# Tuning a minibinder against a Pedobacter LuxR family regulator

The target is a LuxR family two-component transcriptional regulator from Pedobacter: MRIPHSLTVLIVEDQKLVRDGIRLILAESDFNNILVASNSEEALSIIERNDQIGIIVTDILMPGTDGIELSKAIIRLRPNMKIVVLSMLDDEQQIARSFAAGVKGFLLKTLNPEELIYCLHHVYLGGTYLHADLAMKFFYRIHPAATAGVDPVEISEREADVLALIAQGFTSTEISDKLFLSKRTIEGYRKTLMSKTGSKNTAGLIHYATANYLIRKPD

The starting binder has 66 residues: MPKRKLTPRERRILEYRVMTVVIRYARAVYLLQSASGEEAARLLREIAENRRELEALKEIDRASRQ

The binder's first helix lies against target residues that include Ala96, Phe99, the Thr128–Leu130 loop and Phe138, while its second meets Phe139, Tyr140 and Ile142. All structures and outcomes here are computed, not measured. Each design is compared with the baseline, the best design so far. Mutations are always in the binder, and residues with three-letter names belong to the target unless stated otherwise.

## The Tyr129 loop and the Phe139 patch

The first design changes methionine 19 to glutamine and valine 22 to methionine. The methionine rests on Tyr129 and Ala135, the valine on Phe138 and Phe139. Predicted binding seems weaker than the baseline's. The glutamine hydrogen-bonds to the Leu130 backbone and the new methionine keeps both phenylalanines, but the binder shifts. Crowding at position 22 is one possible cause.

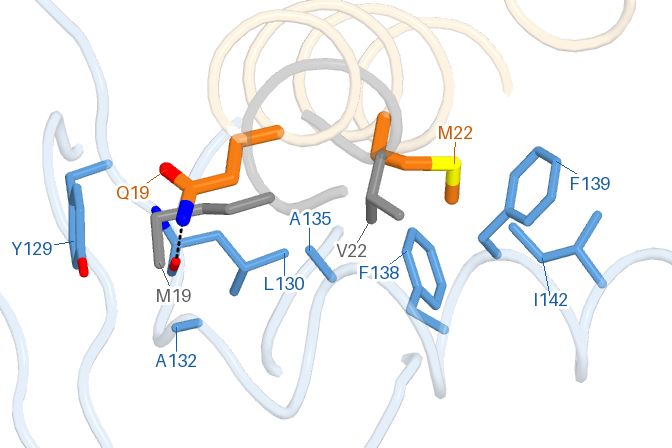
Methionine 19 to glutamine and valine 22 to methionine near Tyr129, Leu130, Phe138 and Phe139, with old side chains gray, new ones orange and the target blue. In every panel, a dashed line is a polar contact in that particular model; the discussion ignores those that don't recur across predictions.

Next come lysine 58 to isoleucine and aspartate 61 to leucine. Both originals touch Phe139; the lysine hydrogen-bonds to the backbone of Phe139 and Ile142, and the aspartate to Tyr140. The pair is predicted to reduce affinity sharply. The binder cannot be placed reliably, perhaps because neither hydrocarbon side chain can replace those bonds.

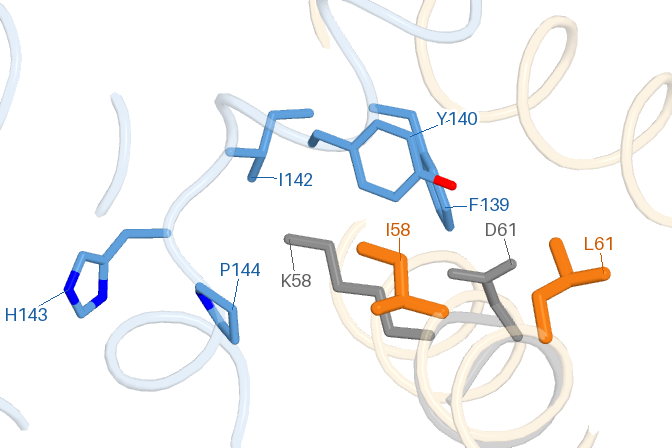
Lysine 58 to isoleucine and aspartate 61 to leucine, laid onto the earlier pose beside Phe139, Tyr140 and Ile142.

Another design takes methionine 19 to tyrosine and tyrosine 30 to arginine, the latter starting against Ala96, Arg97 and Ala100. The combination is computed to be unfavorable for binding. The binder moves elsewhere, with position 19 near Ile25 and Lys109–Pro113, and position 30 on Met88. A ring may fit poorly beside Tyr129, or a positive charge beside Arg97.

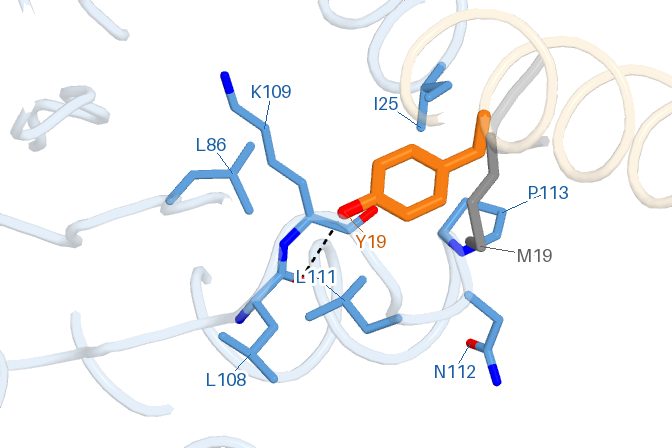
Methionine 19 to tyrosine near Ile25, Lys109 and Leu111, with the old binder laid onto the new pose.

## Around Tyr213

Alanine 40 to arginine and alanine 41 to arginine alter second-helix positions that have no lasting target contact. With both, the modelled interaction is stronger than the baseline's. Arginine 40 hydrogen-bonds to the Tyr213 backbone, arginine 41 brushes Glu154, and the binder's leucine 32 now meets Tyr213. The long side chains probably extend the interface to surface that alanine cannot reach. This becomes the baseline.

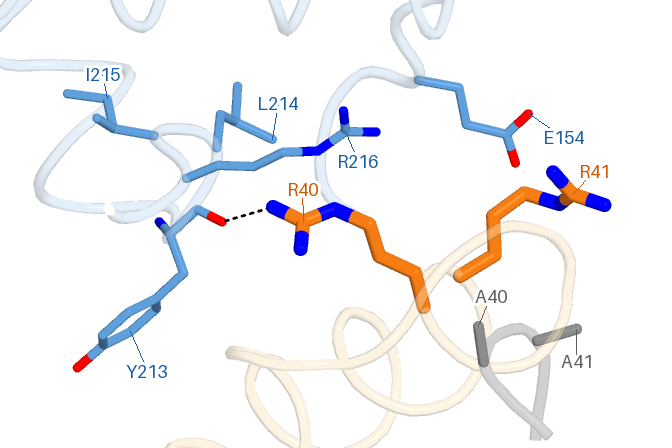
Alanines 40 and 41 to arginine, with Glu154, Tyr213 and Arg216.

Glutamine 33 to glutamate, at a residue grazing Gln93, is paired with leucine 44 to glutamine, at one resting on Pro152. The predicted effect is neutral. Glutamate 33 skims Gln93 and Lys217, while glutamine 44 trades Pro152 for a hydrogen bond to the Tyr213 backbone, apparently an even exchange. The baseline stays.

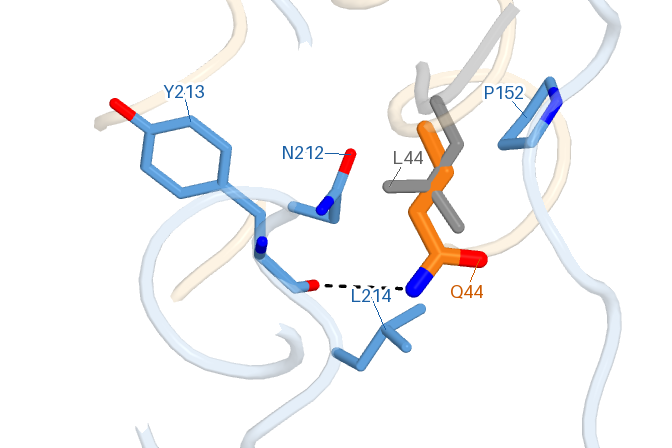
Leucine 44 to glutamine, with Pro152 and Tyr213.

## Leu130 and the Pro144 loop

Methionine 19 to glutamine returns, now with valine 21 to alanine. The methionine lies against Tyr129 and Leu130, and the valine makes no regular contact. Predicted binding seems stronger than the baseline's, so both are carried forward. The glutamine keeps these neighbors and adds a hydrogen bond to the Leu130 backbone, while the binder's arginine 51 gains one to the His143 backbone. An amide plausibly suits this loop, though alanine 21 may contribute. The result also casts suspicion on methionine 22 in the first design.

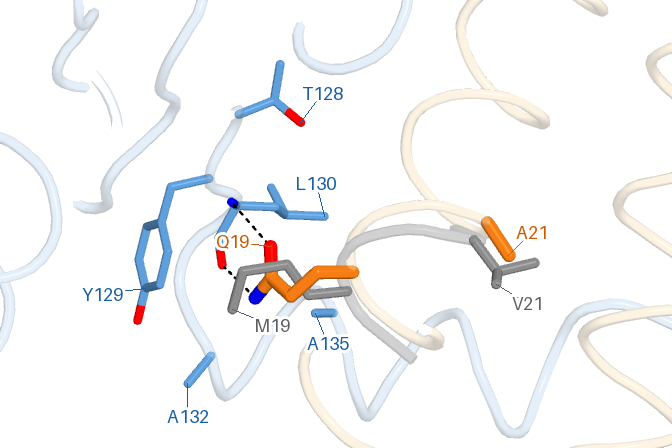
Methionine 19 to glutamine and valine 21 to alanine, with Thr128, Tyr129 and Leu130.

The following design has arginine 41 to threonine and glutamate 55 to glutamine. Here the arginine grazes Glu157 and the glutamate leans on Pro144. The pair is predicted to preserve affinity and is not adopted. The threonine meets Glu154 and the glutamine only brushes Pro144, suggesting that neither original charge is essential.

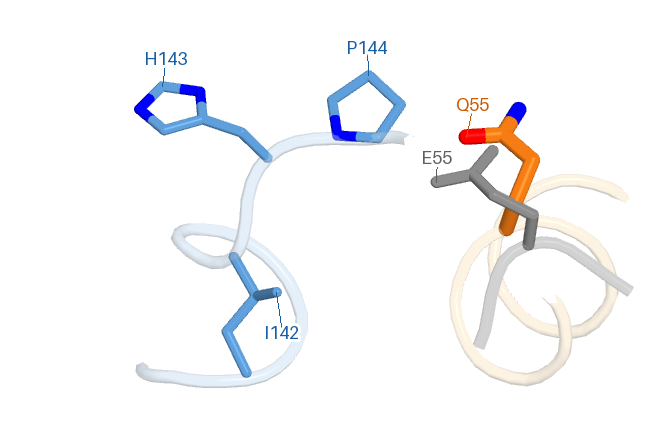
Glutamate 55 to glutamine, with His143 and Pro144.

Isoleucine 23 to phenylalanine comes with arginine 51 to glutamine. The isoleucine nestles among Phe99, Thr128, Tyr129 and Leu130; the arginine hydrogen-bonds to the backbone of His143 and Ala211. The computed result is strongly unfavorable for binding. The phenylalanine loses Tyr129 and Leu130, and the glutamine keeps His143 but loses Ala211. The ring may be too bulky, the glutamine too short to bridge, or both.

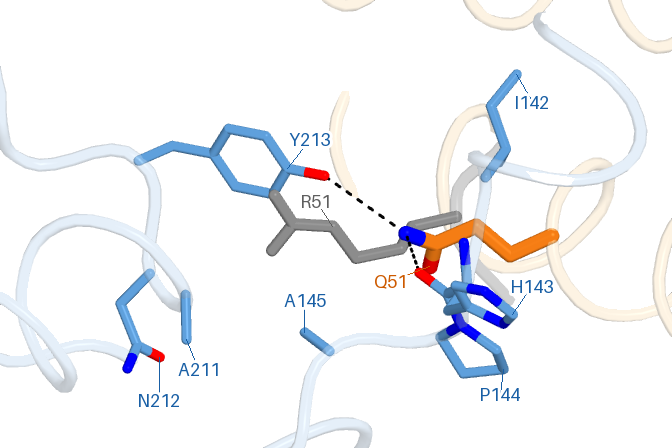
Arginine 51 to glutamine, with His143, Pro144 and Ala211.

## The Ala96 helix

Tyrosine 30 to glutamate and glutamine 33 to glutamate replace a ring covering Ala96, Arg97 and Ala100 and an amide just reaching Lys217. The modelled interaction matches that of the baseline, which is retained. Glutamate 30 keeps the same neighbors, so a ring seems dispensable there. Glutamate 33 forms a salt bridge with Lys217, though exposed charge pairs often add little.

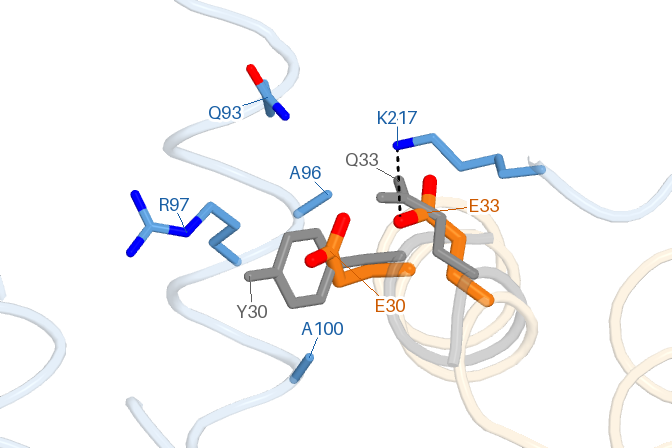
Tyrosine 30 and glutamine 33 to glutamate, with Ala96, Arg97, Ala100 and Lys217.

Alanine 26 to leucine is combined with glutamate 55 to alanine. The original alanine touches only Ala96, and the glutamate sits against Pro144. The predicted effect is an improvement, making this the baseline. The leucine reaches Glu92 and Phe138 as well as Ala96, while position 55 leaves the interface. Filling space with a hydrophobic side chain is the likelier explanation, although neither mutation is tested alone.

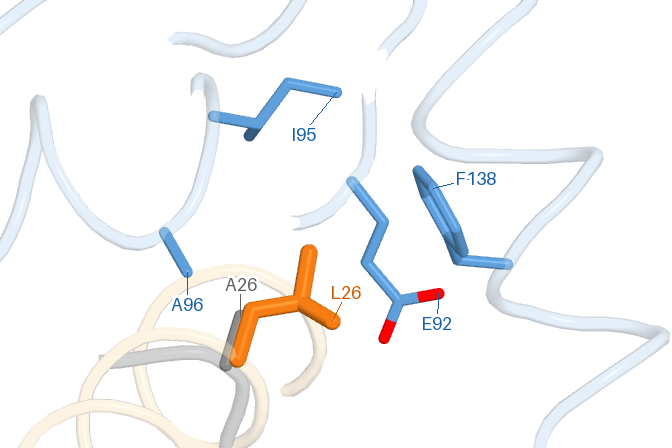
Alanine 26 to leucine, with Glu92, Ile95, Ala96 and Phe138.

## Pro152, Thr128 and the Phe139 patch

Glutamate 15 to lysine, at a position clear of the target, accompanies leucine 44 to glutamine, at one touching Pro152 and Tyr213. Predicted binding seems level with the baseline, and neither is kept. The lysine finds no partner and the glutamine only skims Tyr213 and Leu214, so the leucine's packing appears replaceable.

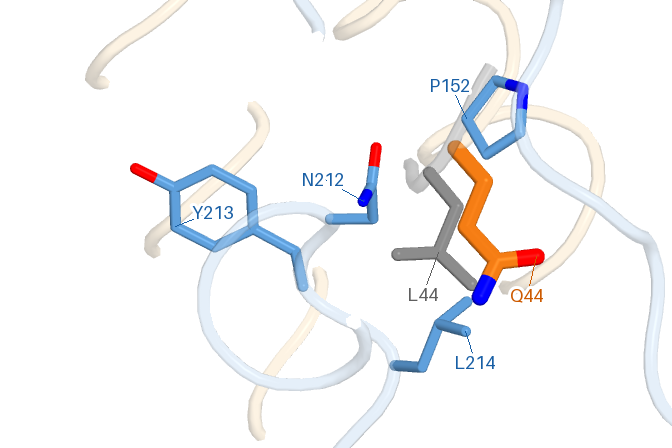
Leucine 44 to glutamine, with Pro152, Tyr213 and Leu214.

Leucine 14 to phenylalanine and lysine 58 to glutamine follow. The leucine has no stable contact, whereas the lysine bonds to the backbone of Phe139 and Ile142. The pair is predicted to preserve affinity, and the baseline stands. The new ring reaches Phe139, and the glutamine reproduces the lysine's bonds. Donating hydrogen bonds probably matters more than charge at position 58.

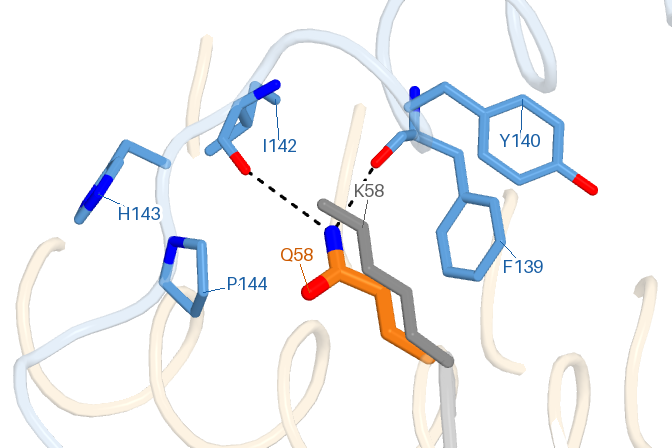
Lysine 58 to glutamine, with Phe139 and Ile142.

Arginine 11 to tryptophan and threonine 20 to glutamine change residues that do not consistently touch the target. They are computed to be neutral for binding and are dropped. The tryptophan grazes Tyr140, and the glutamine hydrogen-bonds to the side chain and backbone of Thr128. Lost packing elsewhere, including that of the binder's valine 22 against Phe139, may cancel these gains.

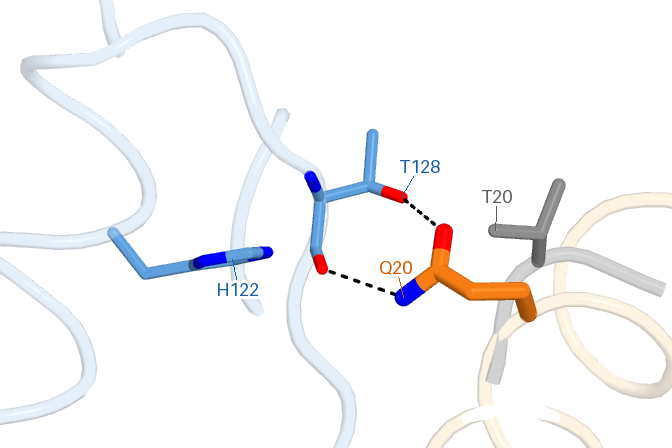
Threonine 20 to glutamine, with His122 and Thr128.

The next design makes leucine 54 to phenylalanine and lysine 58 to phenylalanine, where both originals engage Phe139 and Ile142. Its modelled interaction is weaker than the baseline's. Position 54 keeps its neighbors, but the ring at 58 lies against Tyr140 and His143 without the backbone hydrogen bonds. Their loss is a likely cause, though the added bulk could also matter.

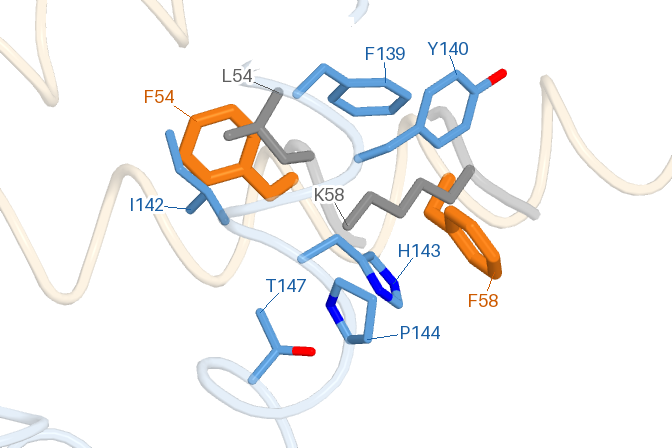
Leucine 54 and lysine 58 to phenylalanine, with Phe139, Tyr140, Ile142 and His143.

Glutamine 33 to glutamate and leucine 44 to glutamine are tried again on this baseline, where position 33 is free of the target and the leucine touches Pro152 and Tyr213. The predicted effect is neutral, so neither is adopted. Glutamate 33 brushes Lys217, and the glutamine's bond to the Tyr213 backbone again seems merely to replace the lost packing.

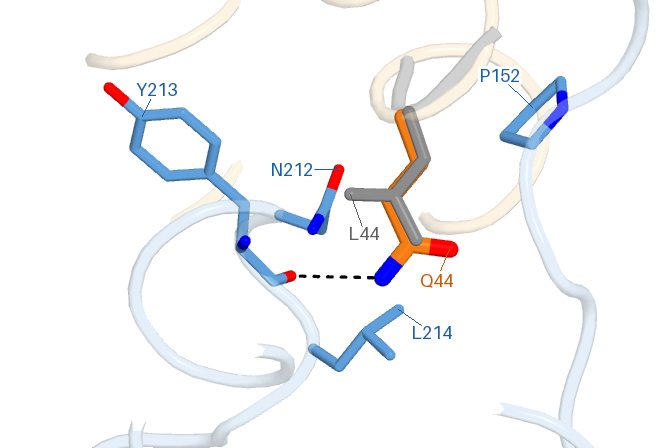
Leucine 44 to glutamine, beside Pro152, Asn212 and Tyr213.

Arginine 12 to glutamate joins threonine 20 to glutamine, both at positions without a persistent contact. Predicted binding seems level with the baseline, which stays. The glutamate remains unpartnered and the glutamine again bonds to Thr128. The binder's valine 22 loses Phe139 and its leucine 26 loses Phe138, possibly offsetting the new bonds.

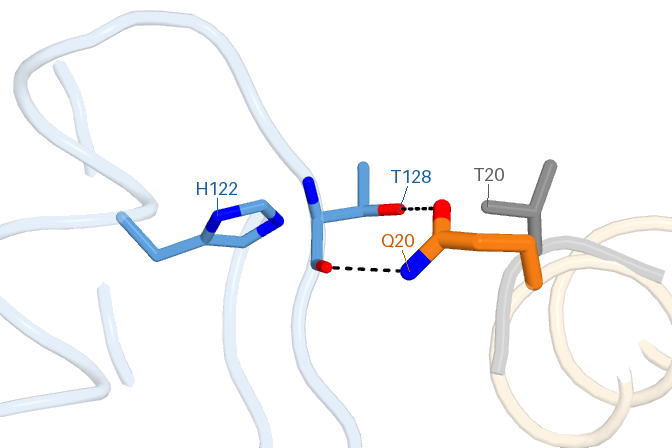
Threonine 20 to glutamine, beside His122 and Thr128.

Lysine 58 to glutamine is now paired with arginine 65 to lysine. The original lysine bonds to the backbone of Phe139 and Ile142, and the arginine to Tyr140. The pair is predicted to preserve affinity and is not kept. Both replacements make the same hydrogen bonds, which probably explains the tie.

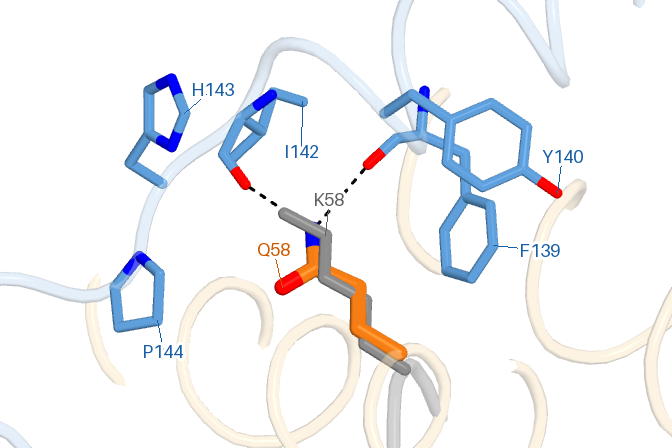
Lysine 58 to glutamine, beside Phe139, Tyr140 and Ile142.

## The whole interface

The best design carries glutamine 19, alanine 21, leucine 26, arginines 40 and 41, and alanine 55. It is predicted to bind far better than the starting binder, with a confidently modelled interface.

Its sequence is: MPKRKLTPRERRILEYRVQTAVIRYLRAVYLLQSASGEERRRLLREIAENRRELAALKEIDRASRQ

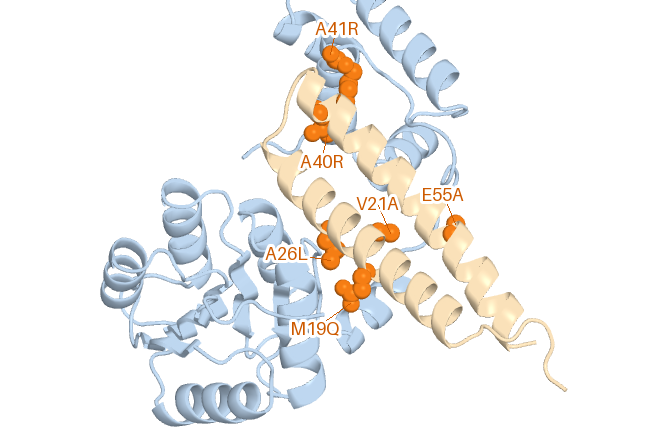
The final complex, with the target pale blue, the binder pale orange and side chains that differ from the start as orange spheres.

On the binder's first helix, the predictions favor aliphatic side chains of fitting size: valine 22 against Phe138 and Phe139, isoleucine 23 between Phe99 and the Tyr129 loop, and leucine 26 across Ala96 and Phe138. Beside them, glutamine 19 offers a hydrogen bond to the Leu130 backbone.

On the second helix, they favor long hydrogen-bond donors that reach the target's backbone: arginine 40 to Tyr213, arginine 51 to Ala211, and lysine or glutamine 58 to Phe139 and Ile142. Leucine 54 and aspartate 61 complete the patch around Phe139 and Tyr140.

Because mutations come in pairs, individual blame remains an inference. Still, the predictions argue against rings at 19 and 23, a larger residue at 22, a shorter one at 51, and hydrophobic replacements at 58 and 61. Extra polar contacts from positions 20, 33 and 44 bring no clear predicted gain.